The target is a KTSC domain-containing protein from Tepidibacter, possibly just one domain of it: MIRKNINSSSIFSLGYDSENKMLEIQFDSGEIYRHLNVPERVYEKMLDSEFVGYYINYNIRNNYPCVKVR

The starting design is an 82-residue minibinder: SRERYAYLLRMSKEELRRLAEEVEAEARRTGKGEPKPVRDVRSSLLALADGDASKYPYWVKSEADLRELLDFIAAFVRRVLQ

A model of the two together, with the target as the first chain:
Amino acid sequence: MIRKNINSSSIFSLGYDSENKMLEIQFDSGEIYRHLNVPERVYEKMLDSEFVGYYINYNIRNNYPCVKVR
Amino acid sequence: SRERYAYLLRMSKEELRRLAEEVEAEARRTGKGEPKPVRDVRSSLLALADGDASKYPYWVKSEADLRELLDFIAAFVRRVLQ
Repeated sequence: MIRKNINSSSIFSLGYDSENKMLEIQFDSGEIYRHLNVPERVYEKMLDSEFVGYYINYNIRNNYPCVKVR
Repeated sequence: SRERYAYLLRMSKEELRRLAEEVEAEARRTGKGEPKPVRDVRSSLLALADGDASKYPYWVKSEADLRELLDFIAAFVRRVLQ
């Protein structure tokens, strides 16, 4: 999984696994969440958005099941 | 972090309402920001001014959510009004 640092107050990094369609979000708190069944096009739109945290809260958080990973 | 949005918490009701109008007007004049984020920032600033948490975006359910909202607002304001 390739990780990218994000300019956000709460998100430290993002990782995406295109084969398994898994989005992993690492927060500055150290908590890590993995969102399942995230299409690559949604991941790409998230990265293109001006405000990634805002995008996640509207388009990811409640639309794709997640598990807390650590 | 808190420092980026702390000034919003110190603004008076009237200052917050004025800021909401200024951000919306400047965003429309310059084309900075998508329409939905502009509306969310405006309505959220007004909600803060009025003390009406029911007008925040639906995903704002905890104090941590509110801090993320405030940080987004501060970043948006800075981008539009810089």

The site on the target has two neighbouring parts. One is a polar loop running from I6 to I11, with three serines in a row and D28 nearby. The other takes in E50 and F51 in a loop and the helical stretch carrying G53, Y54, N57, Y58, R61 and N62. The binder meets the site with its third and fourth helices and the loop between them. Every structure and outcome here is a computed prediction, and none has been tested experimentally. Each mutant is built on the best design so far and compared with it, and substitutions always refer to the binder.

When D71N+F72Y is modeled, the complex is destabilized. Both positions are in helix 4, where D71 rests against target S9 and F72 against target F51 and Y54. The mutant has no reliable pose, so its new contacts are unknown. A tyrosine hydroxyl may be awkward among those rings, but the lost charge at 71 could matter too.

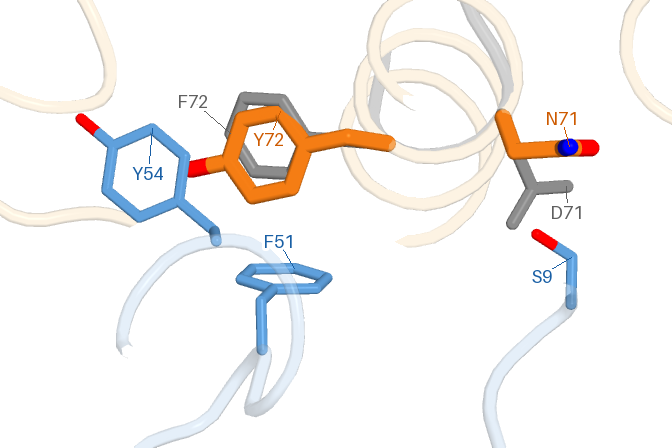
D71N+F72Y overlaid on the earlier pose near target S9, F51 and Y54, with old side chains gray, new ones orange and target residues blue. Only one of the repeated predictions is pictured each time, with dashes for its possible hydrogen bonds; the description keeps to bonds found in a majority of the models.

In the computational screen, F72V alone is predicted to weaken binding, and again the binder cannot be placed with confidence. Valine is hydrophobic, but it is short and a mediocre helix former. It probably cannot fill the space that the phenyl ring occupies against target F51 and Y54.

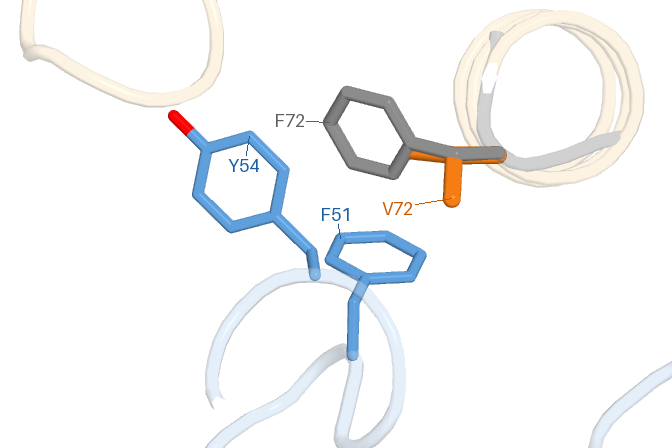
F72V overlaid on the earlier pose, beside target F51 and Y54.

With F72L, interaction with the target is expected to be disfavoured, and the pose is uncertain. Leucine is larger than valine and comfortable in a helix, so helix preference cannot be the whole story. The flat, entirely nonpolar ring of phenylalanine seems to be what suits the target's two aromatics. The starting design remains the best so far.

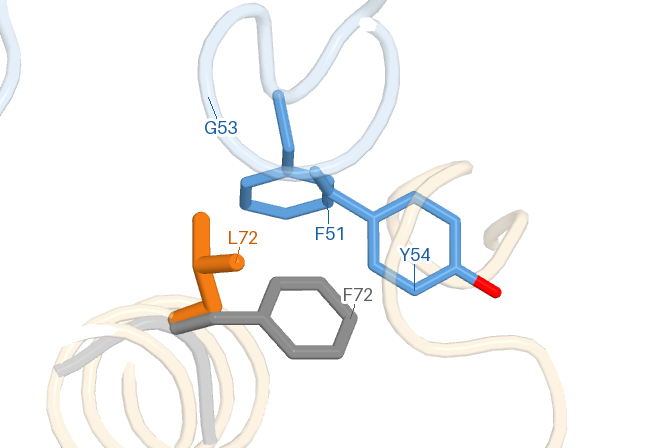
F72L overlaid on the earlier pose, with target F51, G53 and Y54.

Modeling P37M gives a far more stable complex. P37, in helix 3, packs only against target Y54, whereas methionine reaches both Y54 and F51. Its long, flexible side chain probably extends the hydrophobic cluster around binder F72, and removing a proline may also help the helix. P37M is carried forward.

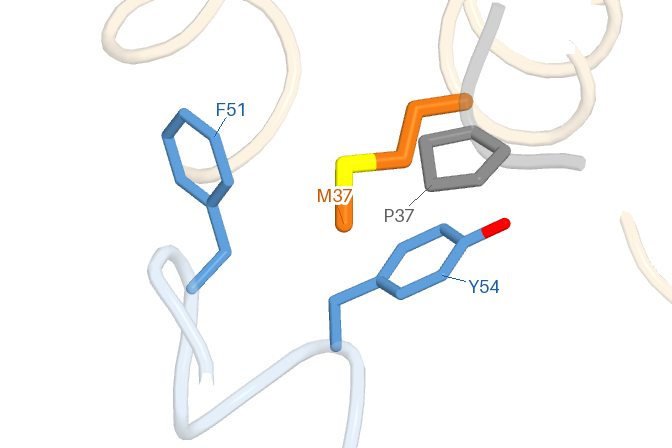
P37M next to target F51 and Y54.

E68K is predicted to weaken binding sharply. In this background E68, on helix 4, hydrogen-bonds to target S10, and with lysine there is no trustworthy pose. A carboxylate accepts hydrogen bonds from serine hydroxyls and backbone amides. Lysine's ammonium group can only donate, which is a likely reason for the mismatch.

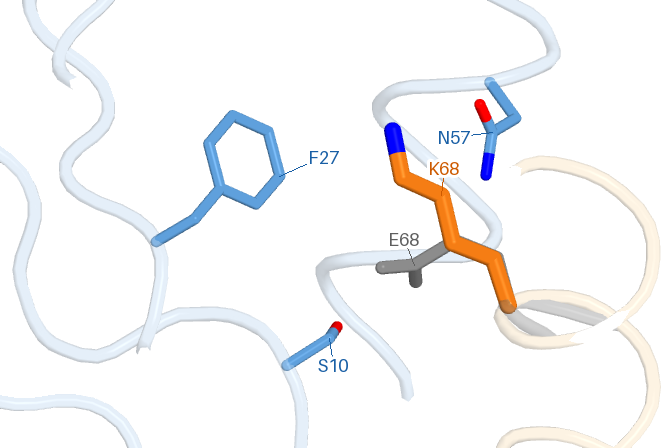
E68K overlaid on the earlier pose, with target S10, F27 and N57.

Under E68P, the predicted interaction is strongly disfavoured, and no dependable placement emerges. Proline has nothing on its side chain to replace the hydrogen bond to target S10. It also lacks the backbone NH that a helix relies on, so it may distort helix 4 as well.

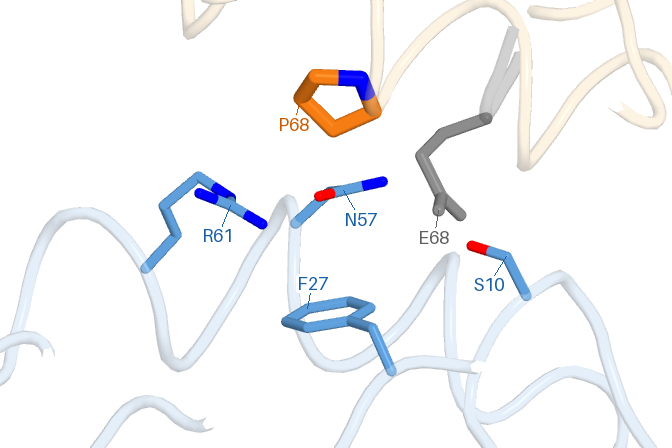
E68P with target S10, F27, N57 and R61.

When D71H+R79K is modeled, the complex is stabilized. D71 had packed against and hydrogen-bonded to target S9, while H71 lies against both S8 and S9 and bonds to the backbone of S8. Further along helix 4, K79 keeps the arginine's packing and salt bridge with target E50 but gives up its contact with F51. Binder E68 also changes partners, leaving target S10 for the S8 side chain and the S9 backbone. A closer fit to the serine loop is a plausible source of the gain, though neither substitution is tested alone. Both are kept.

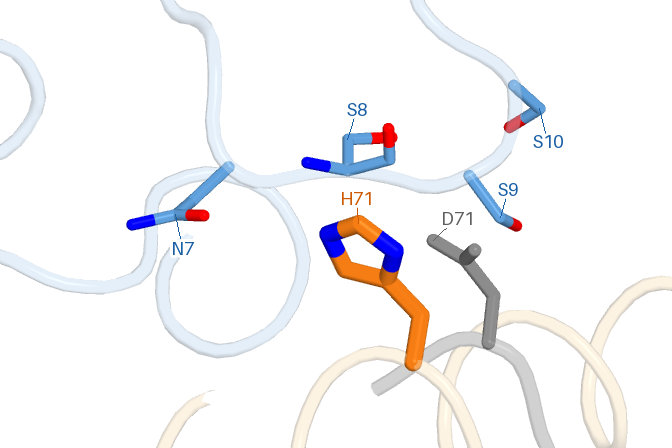
D71H beside target N7, S8, S9 and S10.

The screen predicts much weaker binding for D65W+A75G, with no well-defined pose. D65 had formed a salt bridge with target R61, which a bulky, neutral tryptophan cannot reproduce. A75 had packed against target F51, and glycine both removes that methyl group and tends to loosen a helix. Either change could account for the loss.

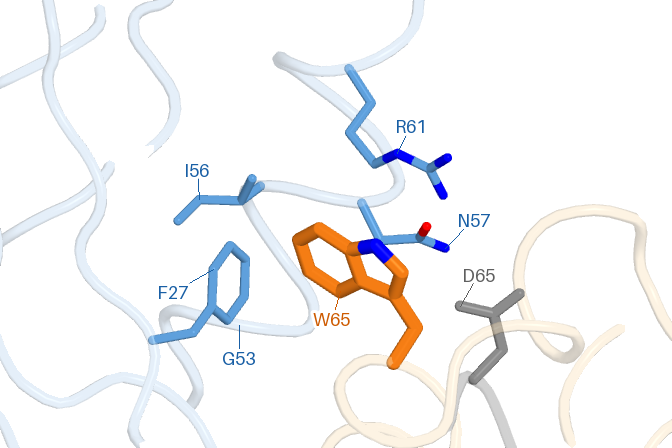
D65W with target F27, G53, I56, N57 and R61.

With W59Q+R67Y, the interaction is expected to be heavily disfavoured. W59, in the loop before helix 4, had packed against target N57 and Y58 and made a backbone hydrogen bond to R61. Glutamine merely grazes R61. At 67, where arginine hardly reached target S9, the tyrosine gains a hydrogen bond to it through the backbone.

Other contacts appear, including binder Y5 against target S9 and binder P57 against target Y54, but binder K36 and D40 both lose their hydrogen bonds to target Y58. My reading is that these scattered gains cannot replace the broad indole surface, although the pair does not isolate W59.

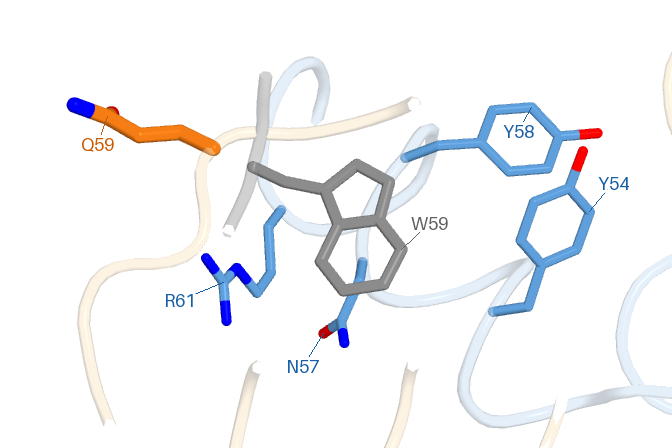
W59Q with target Y54, N57, Y58 and R61.

When A6R+I73V is modeled, the complex becomes more stable. Neither position 6 in helix 1 nor position 73 in helix 4 makes a lasting contact with the target, before or after. The difference shows up at binder R2, which now forms a salt bridge with target D28 and hydrogen-bonds to the backbone of S8 and I11. The substitutions may help position the binder's N-terminus, but the contacts do not show how, or which one is responsible. Both join the best design so far.

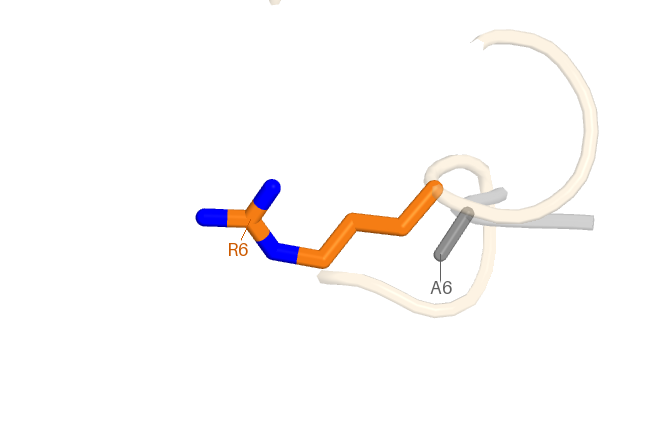
A6R, with no target residue close enough to be drawn.

On this updated background, E68K is again predicted to weaken binding severely, leaving the pose unresolved. The glutamate it replaces now hydrogen-bonds to target S8 and S9, with backbone atoms taking part, and packs against S8 and G53. The additional contacts from binder H71 and R2 evidently do not make a positive charge acceptable here.

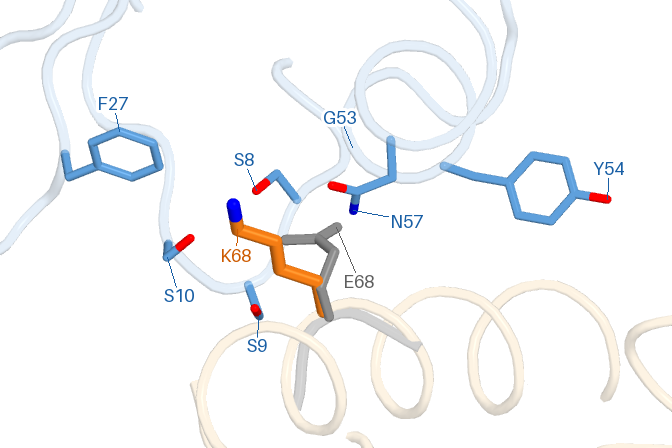
E68K overlaid on the earlier pose, with target S8, S9, S10 and G53.

Under P57F, the computed interaction is strongly disfavoured, and the binder has no reliable placement. P57 only brushes target Y58, so lost contacts hardly explain this. Proline restricts the backbone, and it may hold the loop in the shape that presents binder Y58 and W59. The larger ring might also simply not fit.

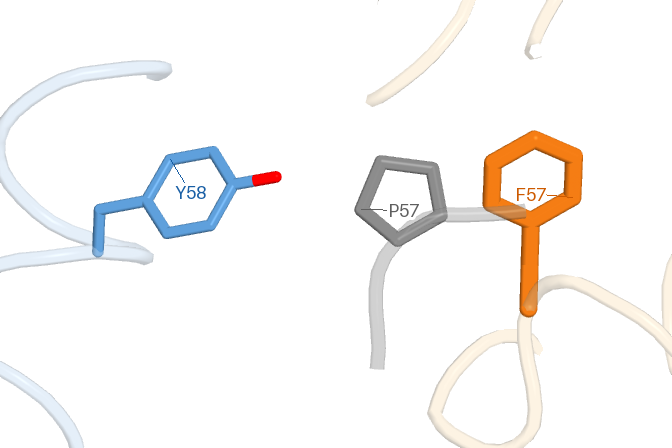
P57F overlaid on the earlier pose, near target Y58.

Modeling D40Q destabilizes the complex. D40, in helix 3, packs against target Y54 and Y58 and hydrogen-bonds to both. Glutamine keeps the packing and the bond to Y54 but loses the bond to Y58. Binder K36 also lets go of target Y58, and binder R2 loses its bond to the target's S8 backbone. The short carboxylate seems better shaped to bridge two tyrosine hydroxyls, and its charge may help hold K36 in place.

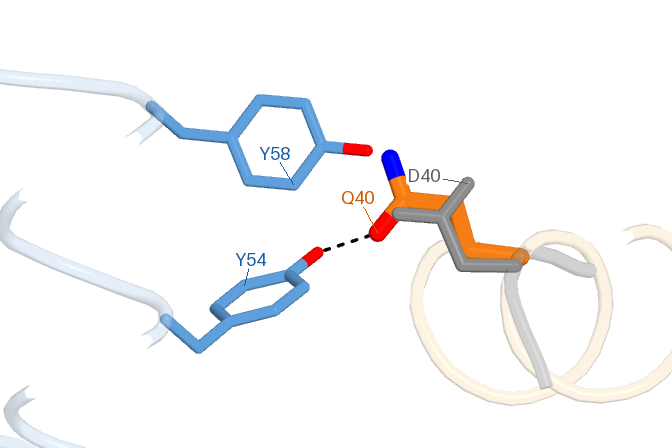
D40Q with target Y54 and Y58.

In the screen, M37E+E68R is predicted to weaken binding greatly, and no convincing pose is found. M37E puts a charge where methionine lay against target F51 and Y54. E68R swaps the acceptor at the target's serine loop for a donor, much as lysine did. Both look unfavourable chemically, and their shares cannot be separated.

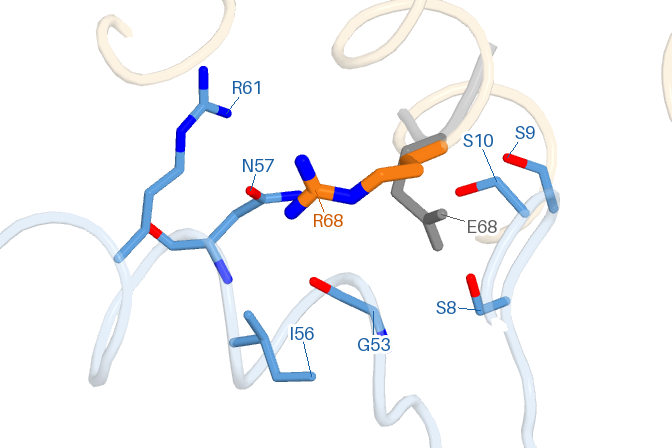
E68R overlaid on the earlier pose, with target S8, S9, S10, G53 and R61.

With E68M, the interaction is expected to be disfavoured, though less severely than with lysine. Methionine finds nonpolar packing against target I11, F27 and G53, but the hydrogen bonds to S8 and S9 are gone. Binder R2 also loses its bonds to the target backbone, and binder H71 its bond to target N7. This suggests that E68 organizes a wider polar network, which hydrophobic contact does not fully replace.

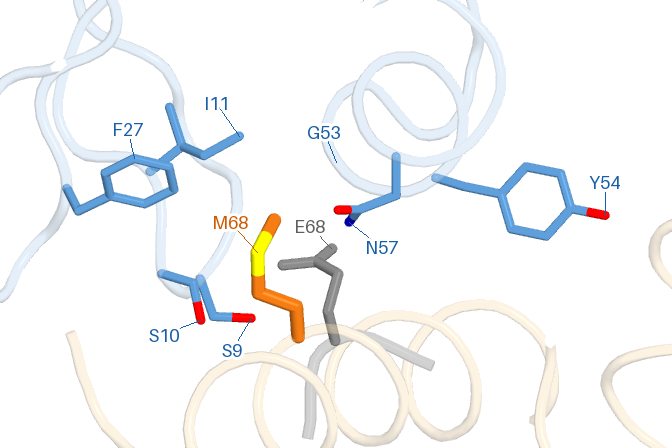
E68M with target S9, S10, I11, F27 and G53.

When F76M+K79I is modeled, the complex loses stability. M76 packs against target F51 as the phenylalanine did, and I79 turns to F51 too, giving up the lysine's packing and salt bridge with E50. Binder R2 and H71 both lose their bonds to the target's S8 backbone. Extra hydrophobic contact at this end of helix 4 apparently does not make up for a lost ring and a lost charge pair.

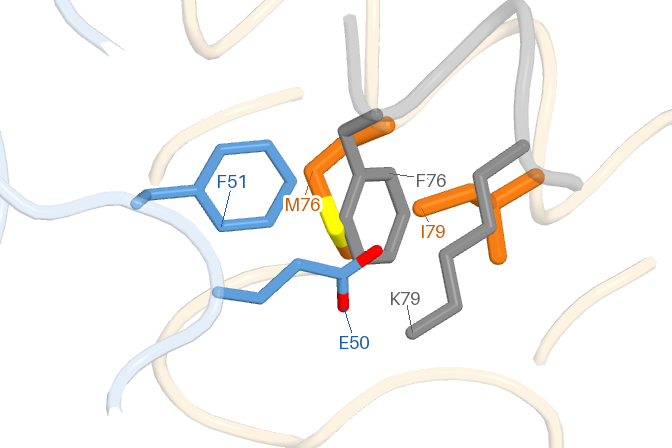
F76M+K79I beside target E50 and F51.

A75K+F76Y is predicted to weaken binding substantially. A75 and F76 both lay against target F51, but the binder now adopts a different pose in which neither new residue stays in contact with the target. A long, charged side chain and an added hydroxyl probably suit this nonpolar spot poorly, though either might drive the shift.

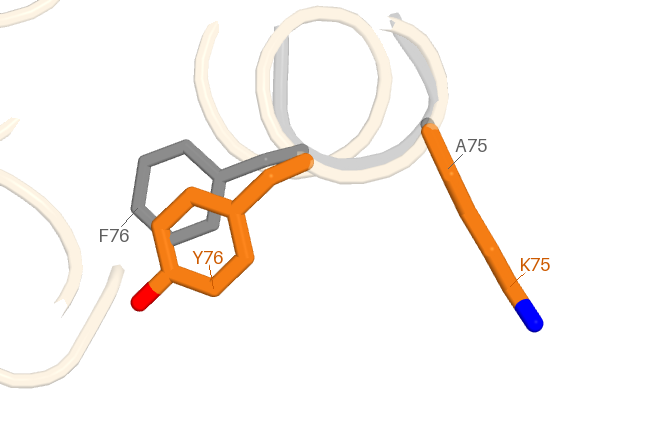
A75K+F76Y with the earlier binder superimposed on the mutant, and no target residue near enough to be drawn.

Under A75L+K79Q, the modeled interaction is much less favourable. L75 still packs against target F51, and Q79 makes a hydrogen bond to E50 in place of the salt bridge. At the serine loop, binder E68 gains bonds to target S10, while binder H71 gains packing on N7 and loses its bond to the S8 backbone. The bulkier leucine may nudge helix 4, but these modest changes do not readily explain so large a drop.

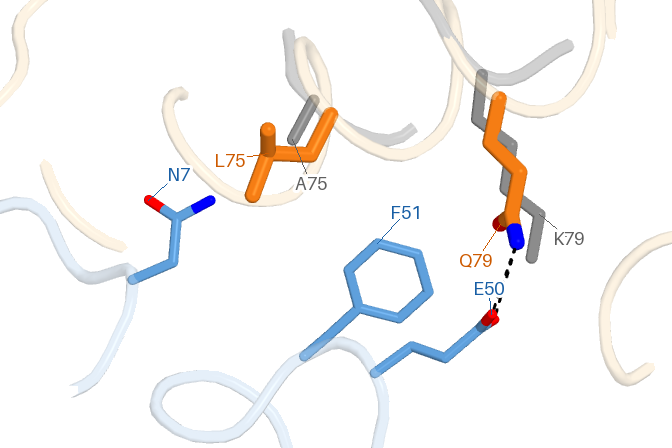
A75L+K79Q with target N7, E50 and F51.

Modeling E68L+F72V strongly destabilizes the complex and leaves its pose uncertain. Leucine cannot make the glutamate's side-chain hydrogen bonds to target S8 and S9, and valine removes the ring that faced target F51 and Y54. F72V was already unfavourable alone in the starting design, so this pair probably undermines both parts of the interface.

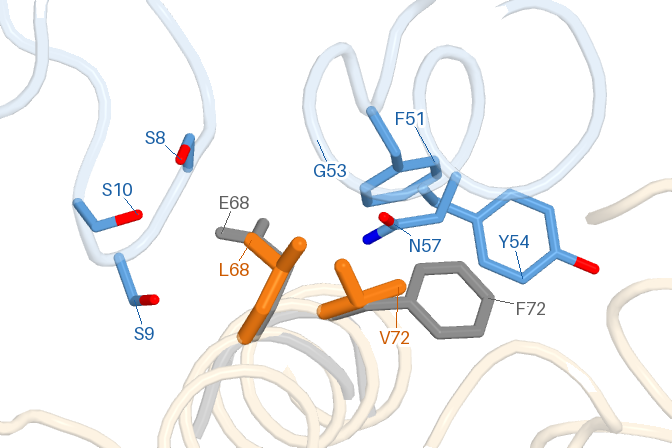
E68L+F72V overlaid on the earlier pose, with target S8, S9, F51 and Y54.

The best design overall carries A6R+P37M+D71H+I73V+R79K. It is predicted to bind far better than the starting design, with a confidently modeled interface: SRERYRYLLRMSKEELRRLAEEVEAEARRTGKGEPKMVRDVRSSLLALADGDASKYPYWVKSEADLRELLHFVAAFVRKVLQ

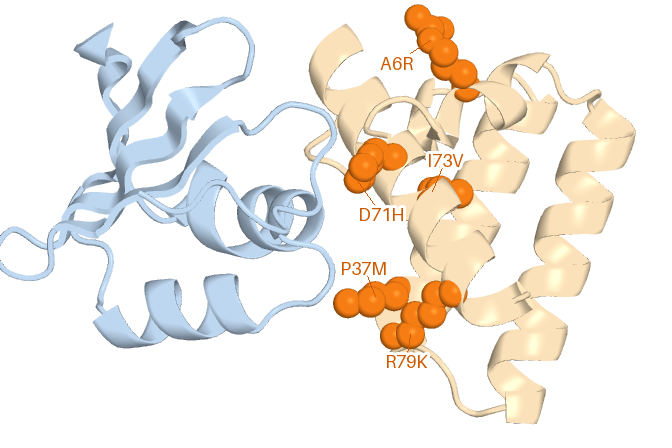
The whole final complex, with the target pale blue, the binder pale orange and the side chains that differ from the start as orange spheres.

Taken together, the predictions favor a nonpolar cluster over target F51 and Y54, with well-matched polar groups around it. On the binder, that means phenylalanine at 72 and methionine at 37, the one substitution that gives a large predicted gain by itself. A small alanine at 75 and phenylalanine at 76 complete the cluster, although those two were only changed in pairs.

At the target's serine loop, the predictions favor glutamate at binder position 68, supported by H71 and by R2, which also pairs with target D28. Target Y54 and Y58 are best served by aspartate at 40, with binder K36, Y58 and W59 gathered around target Y58 and proline kept at 57. At the edges, the favoured design keeps opposite charges together, with binder D65 facing target R61 and a basic residue at 79 facing E50, though neither salt bridge is tested in isolation.

The models argue against a positive charge, proline or hydrophobic replacement at 68, a smaller aliphatic residue at 72, glutamine at 40 and phenylalanine at 57. More tentatively, they discourage adding polar groups to the cluster against target F51 or giving up the tryptophan at 59. Positions away from the interface also deserve attention, since A6R+I73V improves predicted binding without either residue steadily touching the target.